The binder, an antibody Fv, covered a patch of β-strands and adjoining loops on a gammaproteobacterial asparaginyl-tRNA synthetase, a surface that mixes hydrophobic side chains with polar and charged ones. All structures and outcomes were computed, and nothing was measured in a laboratory.

Target sequence: MSVVPVADVLQGRVAVDSEVTVRGWVRTRRDSKAGISFLAVYDGSCFDPVQAVINNSLPNYNEDVLRLTTGCSVIVTGKVVASPGQGQSFEIQATTVEVTGWVEDPDNLSDGGKTPQYRISA

Starting design: VH: QVQLVQSGAEVKKPGASVKVSCKASGYTFTDYYMHWVRQAPGQGLEWMGYISPRNGRTSYHQNFKDRVTMTRDTSISTAYMELSRLRSDDTAVYYCARMMLEGSLMGGMDIWGQGTTVTVSS VL: DIVMSQSPSSLSASVGDRVTITCKSSQSIYQSFLGINYLAWYQQKPGKSPKLLIYWANILDSGVPDRFSGSGSGTDFTLTISSLQPEDFATYYCQQSYSGTTFGQGTKLEIK

Computed backbone of the complex, before any changes:
Amino acid sequence: MSVVPVADVLQGRVAVDSEVTVRGWVRTRRDSKAGISFLAVYDGSCFDPVQAVINNSLPNYNEDVLRLTTGCSVIVTGKVVASPGQGQSFEIQATTVEVTGWVEDPDNLSDGGKTPQYRISA
Amino acid sequence: QVQLVQSGAEVKKPGASVKVSCKASGYTFTDYYMHWVRQAPGQGLEWMGYISPRNGRTSYHQNFKDRVTMTRDTSISTAYMELSRLRSDDTAVYYCARMMLEGSLMGGMDIWGQGTTVTVSS
Amino acid sequence: DIVMSQSPSSLSASVGDRVTITCKSSQSIYQSFLGINYLAWYQQKPGKSPKLLIYWANILDSGVPDRFSGSGSGTDFTLTISSLQPEDFATYYCQQSYSGTTFGQGTKLEIK
Repeated sequence: MSVVPVADVLQGRVAVDSEVTVRGWVRTRRDSKAGISFLAVYDGSCFDPVQAVINNSLPNYNEDVLRLTTGCSVIVTGKVVASPGQGQSFEIQATTVEVTGWVEDPDNLSDGGKTPQYRISA
Repeated sequence: QVQLVQSGAEVKKPGASVKVSCKASGYTFTDYYMHWVRQAPGQGLEWMGYISPRNGRTSYHQNFKDRVTMTRDTSISTAYMELSRLRSDDTAVYYCARMMLEGSLMGGMDIWGQGTTVTVSS
Repeated sequence: DIVMSQSPSSLSASVGDRVTITCKSSQSIYQSFLGINYLAWYQQKPGKSPKLLIYWANILDSGVPDRFSGSGSGTDFTLTISSLQPEDFATYYCQQSYSGTTFGQGTKLEIK
């Protein structure tokens, strides 16, 4: 398992079917009706984010993944695959998603007694 | 509104070629693969291939690989399908269809052109 | 090619009936990591373009009436219309996108 820059995944420098780890920040999250989430992760190594594809079978899907918003910091481990989307994109089929930093969003979520507001790391 | 508008009906002789156009509007043309599907009179649907409008890459069904060319012009959001060495059994309605994506994953063909009737007769 | 076989080739039914149409693939079209079957269902009325009803075997496309439903996994799939309406008279096609793209031969649904 190796930590790689987002740019290396996107540029095809990581072999398809290999497991990698990327570290960065959430740009966007989109959720499908089939219980699959698409998490755009950037790390400053290039302009474009890499997409992490996350199935709802992840143990922390409901508690963590569905709460991710822009600017949250994450560590994503998973298998690099060729994206069926446009271009020669690559993406990560995520096997773990660890949240390392939450971003408070005053317009979005109340703490219904179960969710921390945010954490300052340092 | 999202739509695909195809060129008008064509009548051709055996051995000729036909080029059908498909103009997209109401969405970002380069974000979705464009498929071509034909339907002979009284018959079912037959997949011919697709093109990625972003980079022009194609995939053709082996039955058409030697006779079909799919292209696009991104400046006018238009896809083209050209079928050469026409035979009478190429008489069909030819459709363009957008492949819906949920994130990076293919769903189904959610937007279809109105169809272009191509008649091949002596 | 993955062969998609539909059954029946045609059927007649009355308004209000429950109708089932089956589709069988020659090999599995299930992607286990994603939990997705790459199967779509289409409705086509005479002289019209096909219309997407269902994708990933069981997800209704936007605006499709909830009397339509899809089920099945792997190789065996079913389209169900829970209470047939007059506007449901059409030909129905299944389609796989797991490896290339293949359509079933179609099922013509006629209203008695």

Residues are numbered sequentially along each chain; those marked VH or VL are the binder's, and all others are the target's. At the start, VH Tyr33 and VH Ser52 met target Gln86, VH Ser104 hydrogen-bonded to Glu91, and VH Leu105 rested on Phe38. The VL loops covered target Ser32 to Ala34, Ile36, Asn55 and Gln93. Each trial was built on and compared with the reference, the best design up to that point.

In trial 1, VH Tyr32Lys/VL Ile36Val ranked worse than the starting design. VH Tyr32 had only grazed target Gln86, while VL Ile36 had lain against target Ile36. The shorter valine may have loosened that hydrophobic contact, but the variant could not be placed reliably.

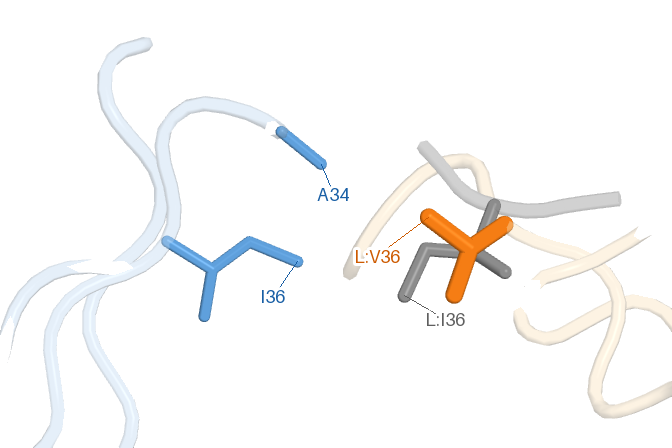
VL Ile36Val near target Ala34 and Ile36, with the old side chain gray, the new one orange and target residues blue. Each close-up shows one of several predicted models, with close polar atoms joined by dashes; the text follows the consensus of the predictions, so the two can differ.

Trial 2, VH Ser52Met/VL Gly35Ala, left computed binding about the same. Methionine exchanged the serine's hydrogen bond to target Gln86 for packing, and VH Tyr33 lost its contact there. VL Ala35, like the glycine, only brushed target Asn55. Gains and losses may have cancelled, and neither replacement was kept.

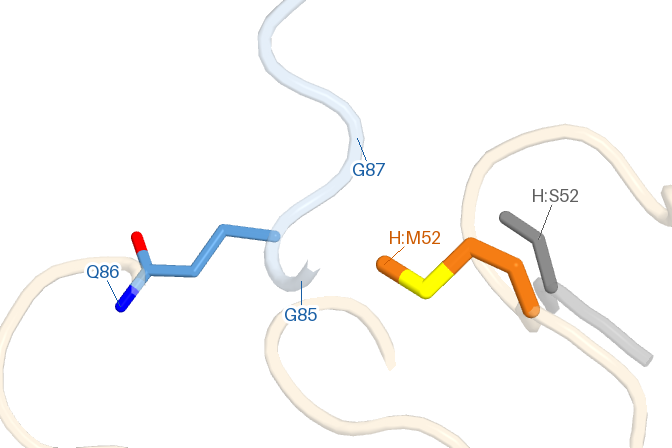
VH Ser52Met beside target Gly85, Gln86 and Gly87.

With VH Pro53Glu/VH Gly103Ser in trial 3, computed binding went down sharply. The proline had made marginal contact with target Gln86, and the glycine with Phe38 and Gln51. No dependable pose emerged. Since both residue types influence backbone shape, altered loop conformations are a plausible cause.

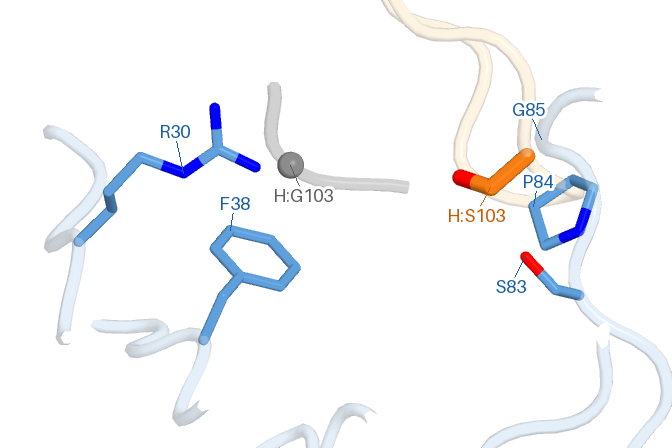
VH Gly103Ser, overlaid on the earlier pose, with target Arg30, Phe38 and Pro84.

Trial 4 introduced VH Arg57Tyr/VL Leu34Glu, which was predicted to diminish binding. VH Arg57 had no stable target partner, and VL Leu34 had formed a backbone hydrogen bond with target Asn55. The new geometry was uncertain, but a carboxylate may be poorly suited to the neighborhood of target Ile36 and Val53.

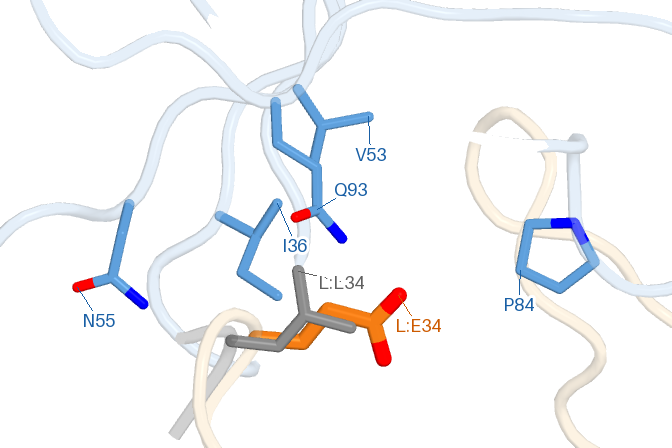
VL Leu34Glu among target Ile36, Val53 and Asn55.

VH Arg54Tyr/VH Arg57Trp, in trial 5, ranked about level with the reference. Where the arginines had made little contact, the tyrosine settled on target Gly87 and the tryptophan on Gln88, while VH Tyr33 moved from Gln86 to Pro84. The added packing brought no predicted benefit, and the pair was dropped.

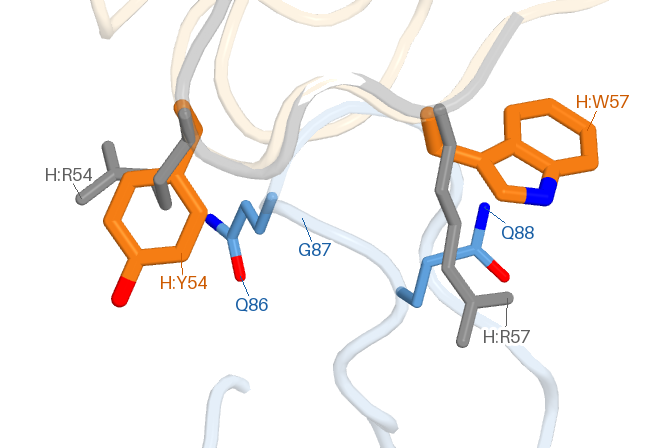
VH Arg54Tyr/VH Arg57Trp alongside target Gln86, Gly87 and Gln88.

In trial 6, VH Tyr33His/VH Ser104Arg made the design less likely to bind, by the model. The pair replaced a ring lying on target Gln86 and a hydroxyl bonded to Glu91. Arginine can pair with glutamate, but it may have been too bulky here; no trustworthy pose was available to check this.

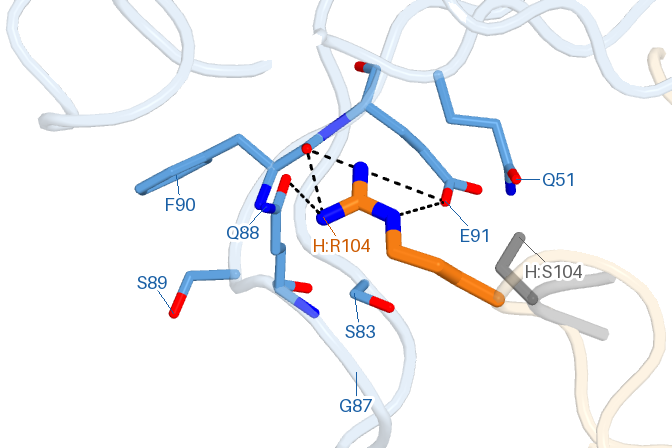
VH Ser104Arg near target Gln51, Ser83 and Glu91.

Trial 7, VL Ile36Tyr/VL Ile59Tyr, ranked far worse. The first isoleucine had fitted against target Ile36 and the second against Lys33 and Ala34. The model could not settle on a complex, possibly because one or both rings crowded this edge of the site.

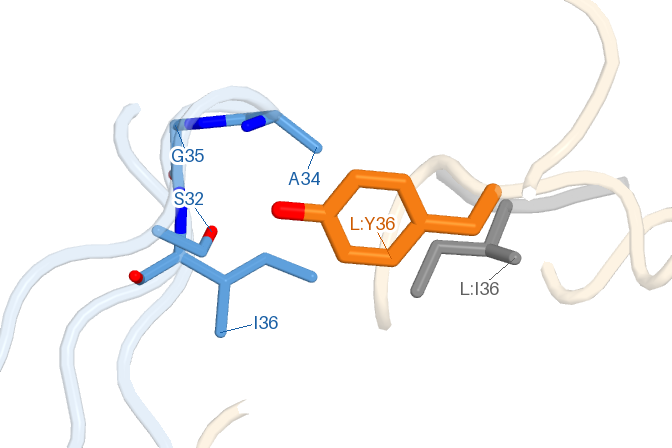
VL Ile36Tyr, overlaid on the earlier pose, with target Ser32, Ala34 and Ile36.

For VH Pro53His/VL Gln31His in trial 8, computed binding went down. The original residues had only skimmed target Gln86 and Gln93, respectively, and the variant's placement was unclear, so the contacts did not explain the decline.

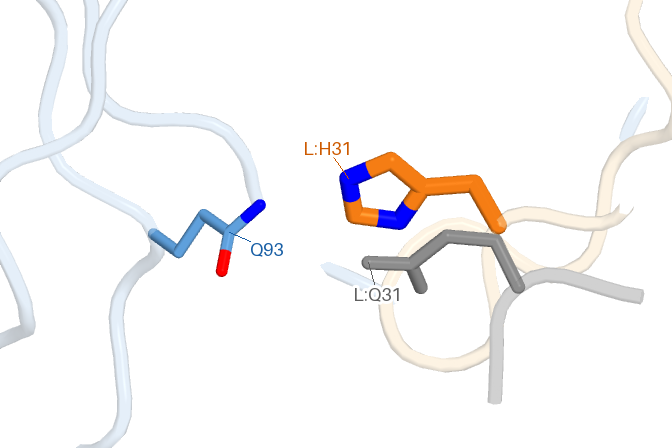
VL Gln31His next to target Gln93.

Trial 9, VH Asp31His/VH Tyr32His, made little difference to the ranking and was not retained. Both positions had been at the fringe of target Gln86; VH His31 stayed there, while VH His32 had no lasting contact. VL Trp56 also came away from target Ser32, without evident net cost.

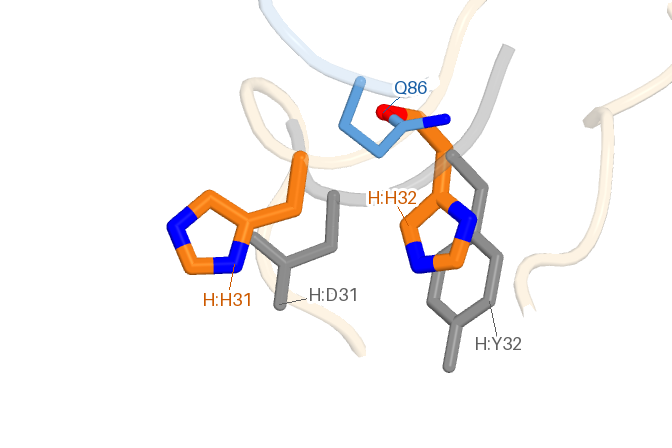
VH Asp31His/VH Tyr32His near target Gln86.

In trial 10, VH Arg57Lys/VH Ser104Met was predicted to diminish binding, and it gave no reliable pose. Methionine cannot reproduce the serine's hydrogen bond to target Glu91. Together with trial 6, this suggested that a small polar residue suited VH position 104 in the starting pose, although neither trial isolated it.

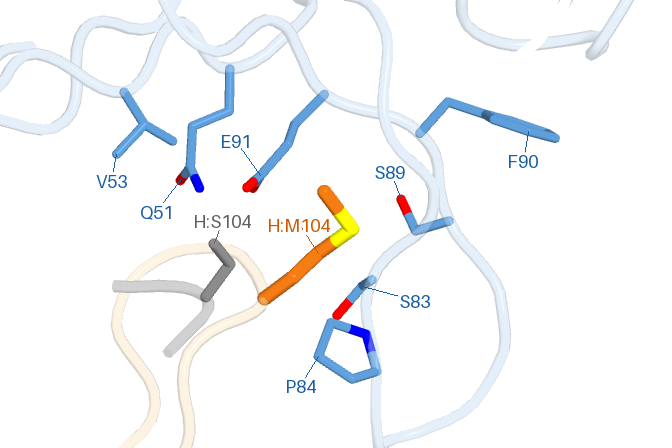
VH Ser104Met among target Gln51, Pro84 and Glu91.

VL Gly35Ala/VL Ile59Thr, in trial 11, was less likely to bind, by the model. Its contacts could not be assigned. Because the alanine had been tolerated alongside another replacement in trial 2, the likelier cause was the threonine, which offers less hydrophobic surface to target Lys33 and Ala34 than isoleucine did.

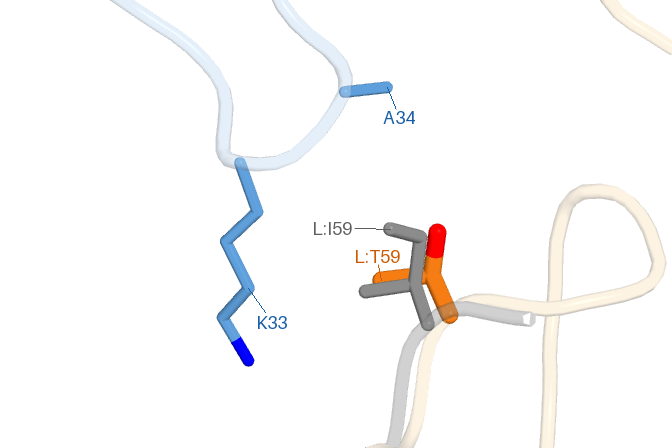
VL Ile59Thr beside target Lys33 and Ala34.

Trial 12, VH Leu101Tyr/VL Gln31Tyr, ranked better and replaced the starting design as the reference. VH Leu101 had lacked a steady contact, whereas VH Tyr101 lay against target Ser32 and made a backbone hydrogen bond with Gln86. VL Gln31 had scarcely reached Gln93, whereas VL Tyr31 packed against Pro84 and hydrogen-bonded to Glu91 and Gln93. Tyrosine plausibly suited this spot by offering a ring to the proline and a hydroxyl to its polar neighbors.

The pose also shifted: VH Tyr50 bonded to the Gly87 backbone, VH Arg57 formed a salt bridge with Asp48, and VH Met99 met Gln86. The gain could not be assigned to either replacement alone.

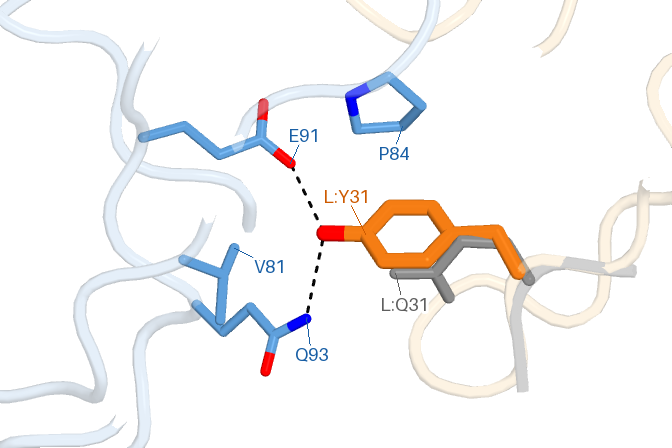
VL Gln31Tyr with target Pro84, Glu91 and Gln93, the old binder overlaid on the new pose.

With VH Leu105Gln/VL Tyr31Gln in trial 13, computed binding went down steeply. VH Gln105 kept the leucine's contact with target Phe38 and added a hydrogen bond to Glu91, but VL Gln31 retained only a faint touch on Gln93. As the pose moved, some starting contacts returned, while VH Tyr33, VH His35 and VH Tyr50 lost contacts with Gln86 or Gly87. VH Tyr101, still present, was not enough to preserve the gain.

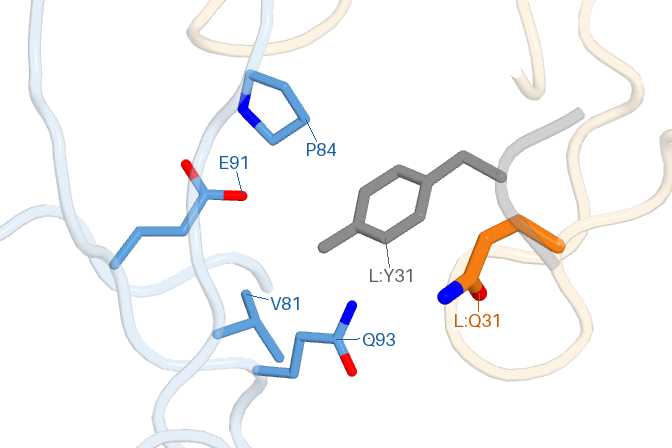
VL Tyr31Gln near target Val81, Pro84, Glu91 and Gln93.

Trial 14, VH Arg57Gly/VL Tyr31Gln, ranked far worse and yielded no credible pose. It removed both the arginine paired with target Asp48 and the tyrosine spanning Pro84, Glu91 and Gln93, and either loss could have contributed.

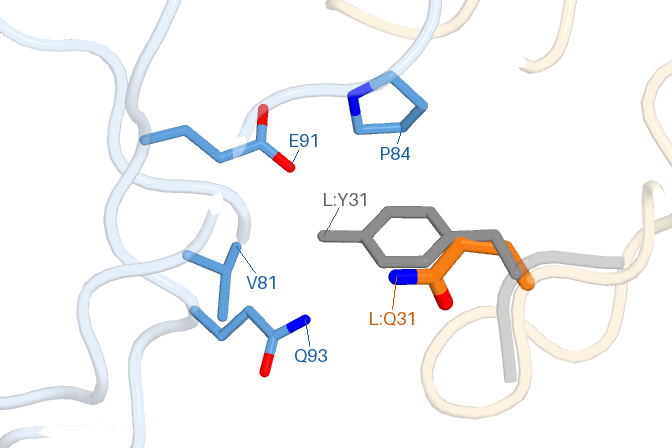
VL Tyr31Gln, overlaid on the earlier pose, with target Pro84, Glu91 and Gln93.

In trial 15, VH Tyr50His/VL Tyr31Leu was much less likely to bind, by the model, and its orientation was unresolved. Leucine is hydrophobic but cannot hydrogen-bond to target Glu91 or Gln93 through its side chain, and the shorter histidine may have missed Gln86 and the Gly87 backbone. Every variant that gave up VL Tyr31 fell far, pointing to its importance, though each carried a second replacement.

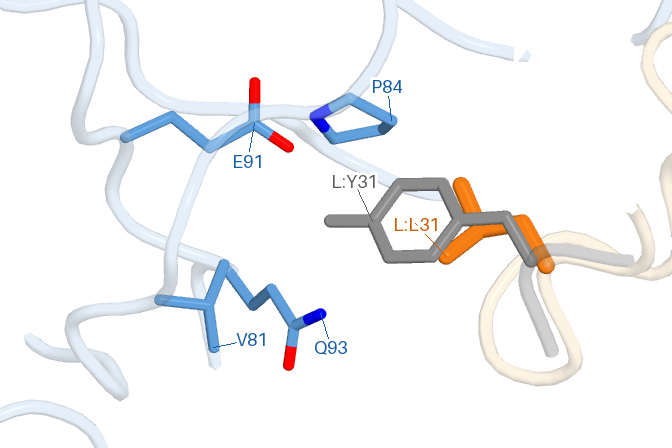
VL Tyr31Leu, overlaid on the earlier pose, with target Pro84, Glu91 and Gln93.

Trial 16, VL Ser32Asp/VL Ser99Thr, was predicted to boost binding, and both replacements were carried forward. Neither position touched the target consistently before or after, so direct contacts did not account for the result.

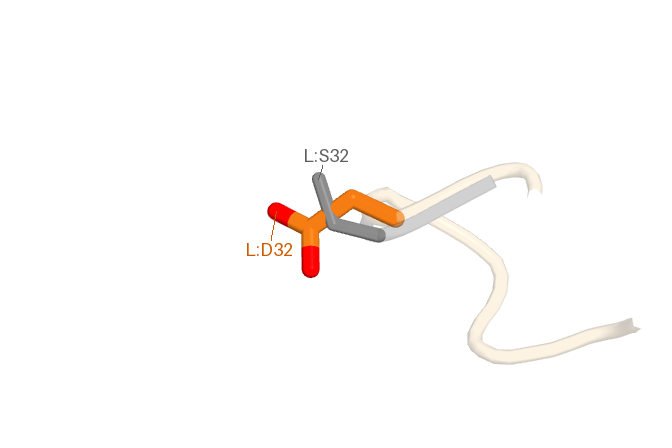
VL Ser32Asp, with no target residue close enough to be drawn.

For VH Met106Tyr/VL Tyr38Leu in trial 17, computed binding went up, and the variant became the reference. The methionine had rested on target Gly85 and Gln86. VH Tyr106 instead reached the strands, packing against Phe38 and Glu91 as well as the loop's Pro84, and hydrogen-bonding to Gln51 and Glu91. VL Leu38 kept the former tyrosine's contact with Pro84, and its smaller size may have made room, though the effects were not separated.

The pose shifted again. VH Asn55 bonded to target Asp48 and VL Trp56 gained Phe38, while VH Tyr33 lost packing on Gln86 and Gly87, and VH His35 its bond to Gln86. VH Arg54 came near the like-charged target Arg27.

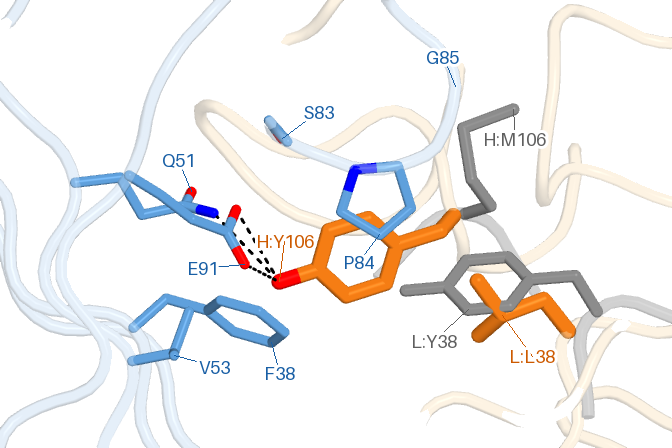
VH Met106Tyr/VL Tyr38Leu among target Phe38, Gln51, Pro84 and Glu91.

The design from trial 17 was the best overall and ranked far better than the start. It carried VH Leu101Tyr/VH Met106Tyr and VL Gln31Tyr/VL Ser32Asp/VL Tyr38Leu/VL Ser99Thr, and its interface was predicted with confidence.

Final design: VH: QVQLVQSGAEVKKPGASVKVSCKASGYTFTDYYMHWVRQAPGQGLEWMGYISPRNGRTSYHQNFKDRVTMTRDTSISTAYMELSRLRSDDTAVYYCARMMYEGSLYGGMDIWGQGTTVTVSS VL: DIVMSQSPSSLSASVGDRVTITCKSSQSIYYDFLGINLLAWYQQKPGKSPKLLIYWANILDSGVPDRFSGSGSGTDFTLTISSLQPEDFATYYCQQSYTGTTFGQGTKLEIK

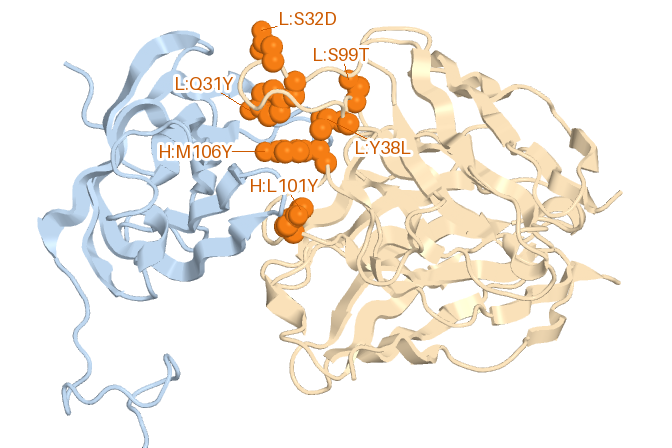
The whole final complex, with the target pale blue, the binder pale orange and side chains that differ from the start as orange spheres.

The predictions favored side chains that both pack and hydrogen-bond at the center of this site: tyrosines at VL 31 and VH 106 around target Pro84 and Glu91, with VH Tyr101 against Ser32 and Phe38. Beside them, they favored a hydrophobic rim of VL Phe33, VL Leu34, VL Ile36, VL Trp56 and VL Ile59 over target Ala34, Ile36 and Val53. Polar contacts completed the final model: acidic VH Asp31 and VH Glu102 paired with target Arg30, VH Tyr33 bonded to Gln86, and the backbones of VL Ser97 and VL Tyr98 bonded to that of Gly85.

With the caveat that replacements always came in pairs, the predictions argued against giving up VL Tyr31 and, in the starting pose, against resizing the rim isoleucines, charging VL 34, placing long side chains at VH 104, or replacing VH Pro53 and VH Gly103. Extra aromatic packing at Gly87 and Gln88 earned nothing; the rings that the model favored came with hydrogen bonds to the target's strands.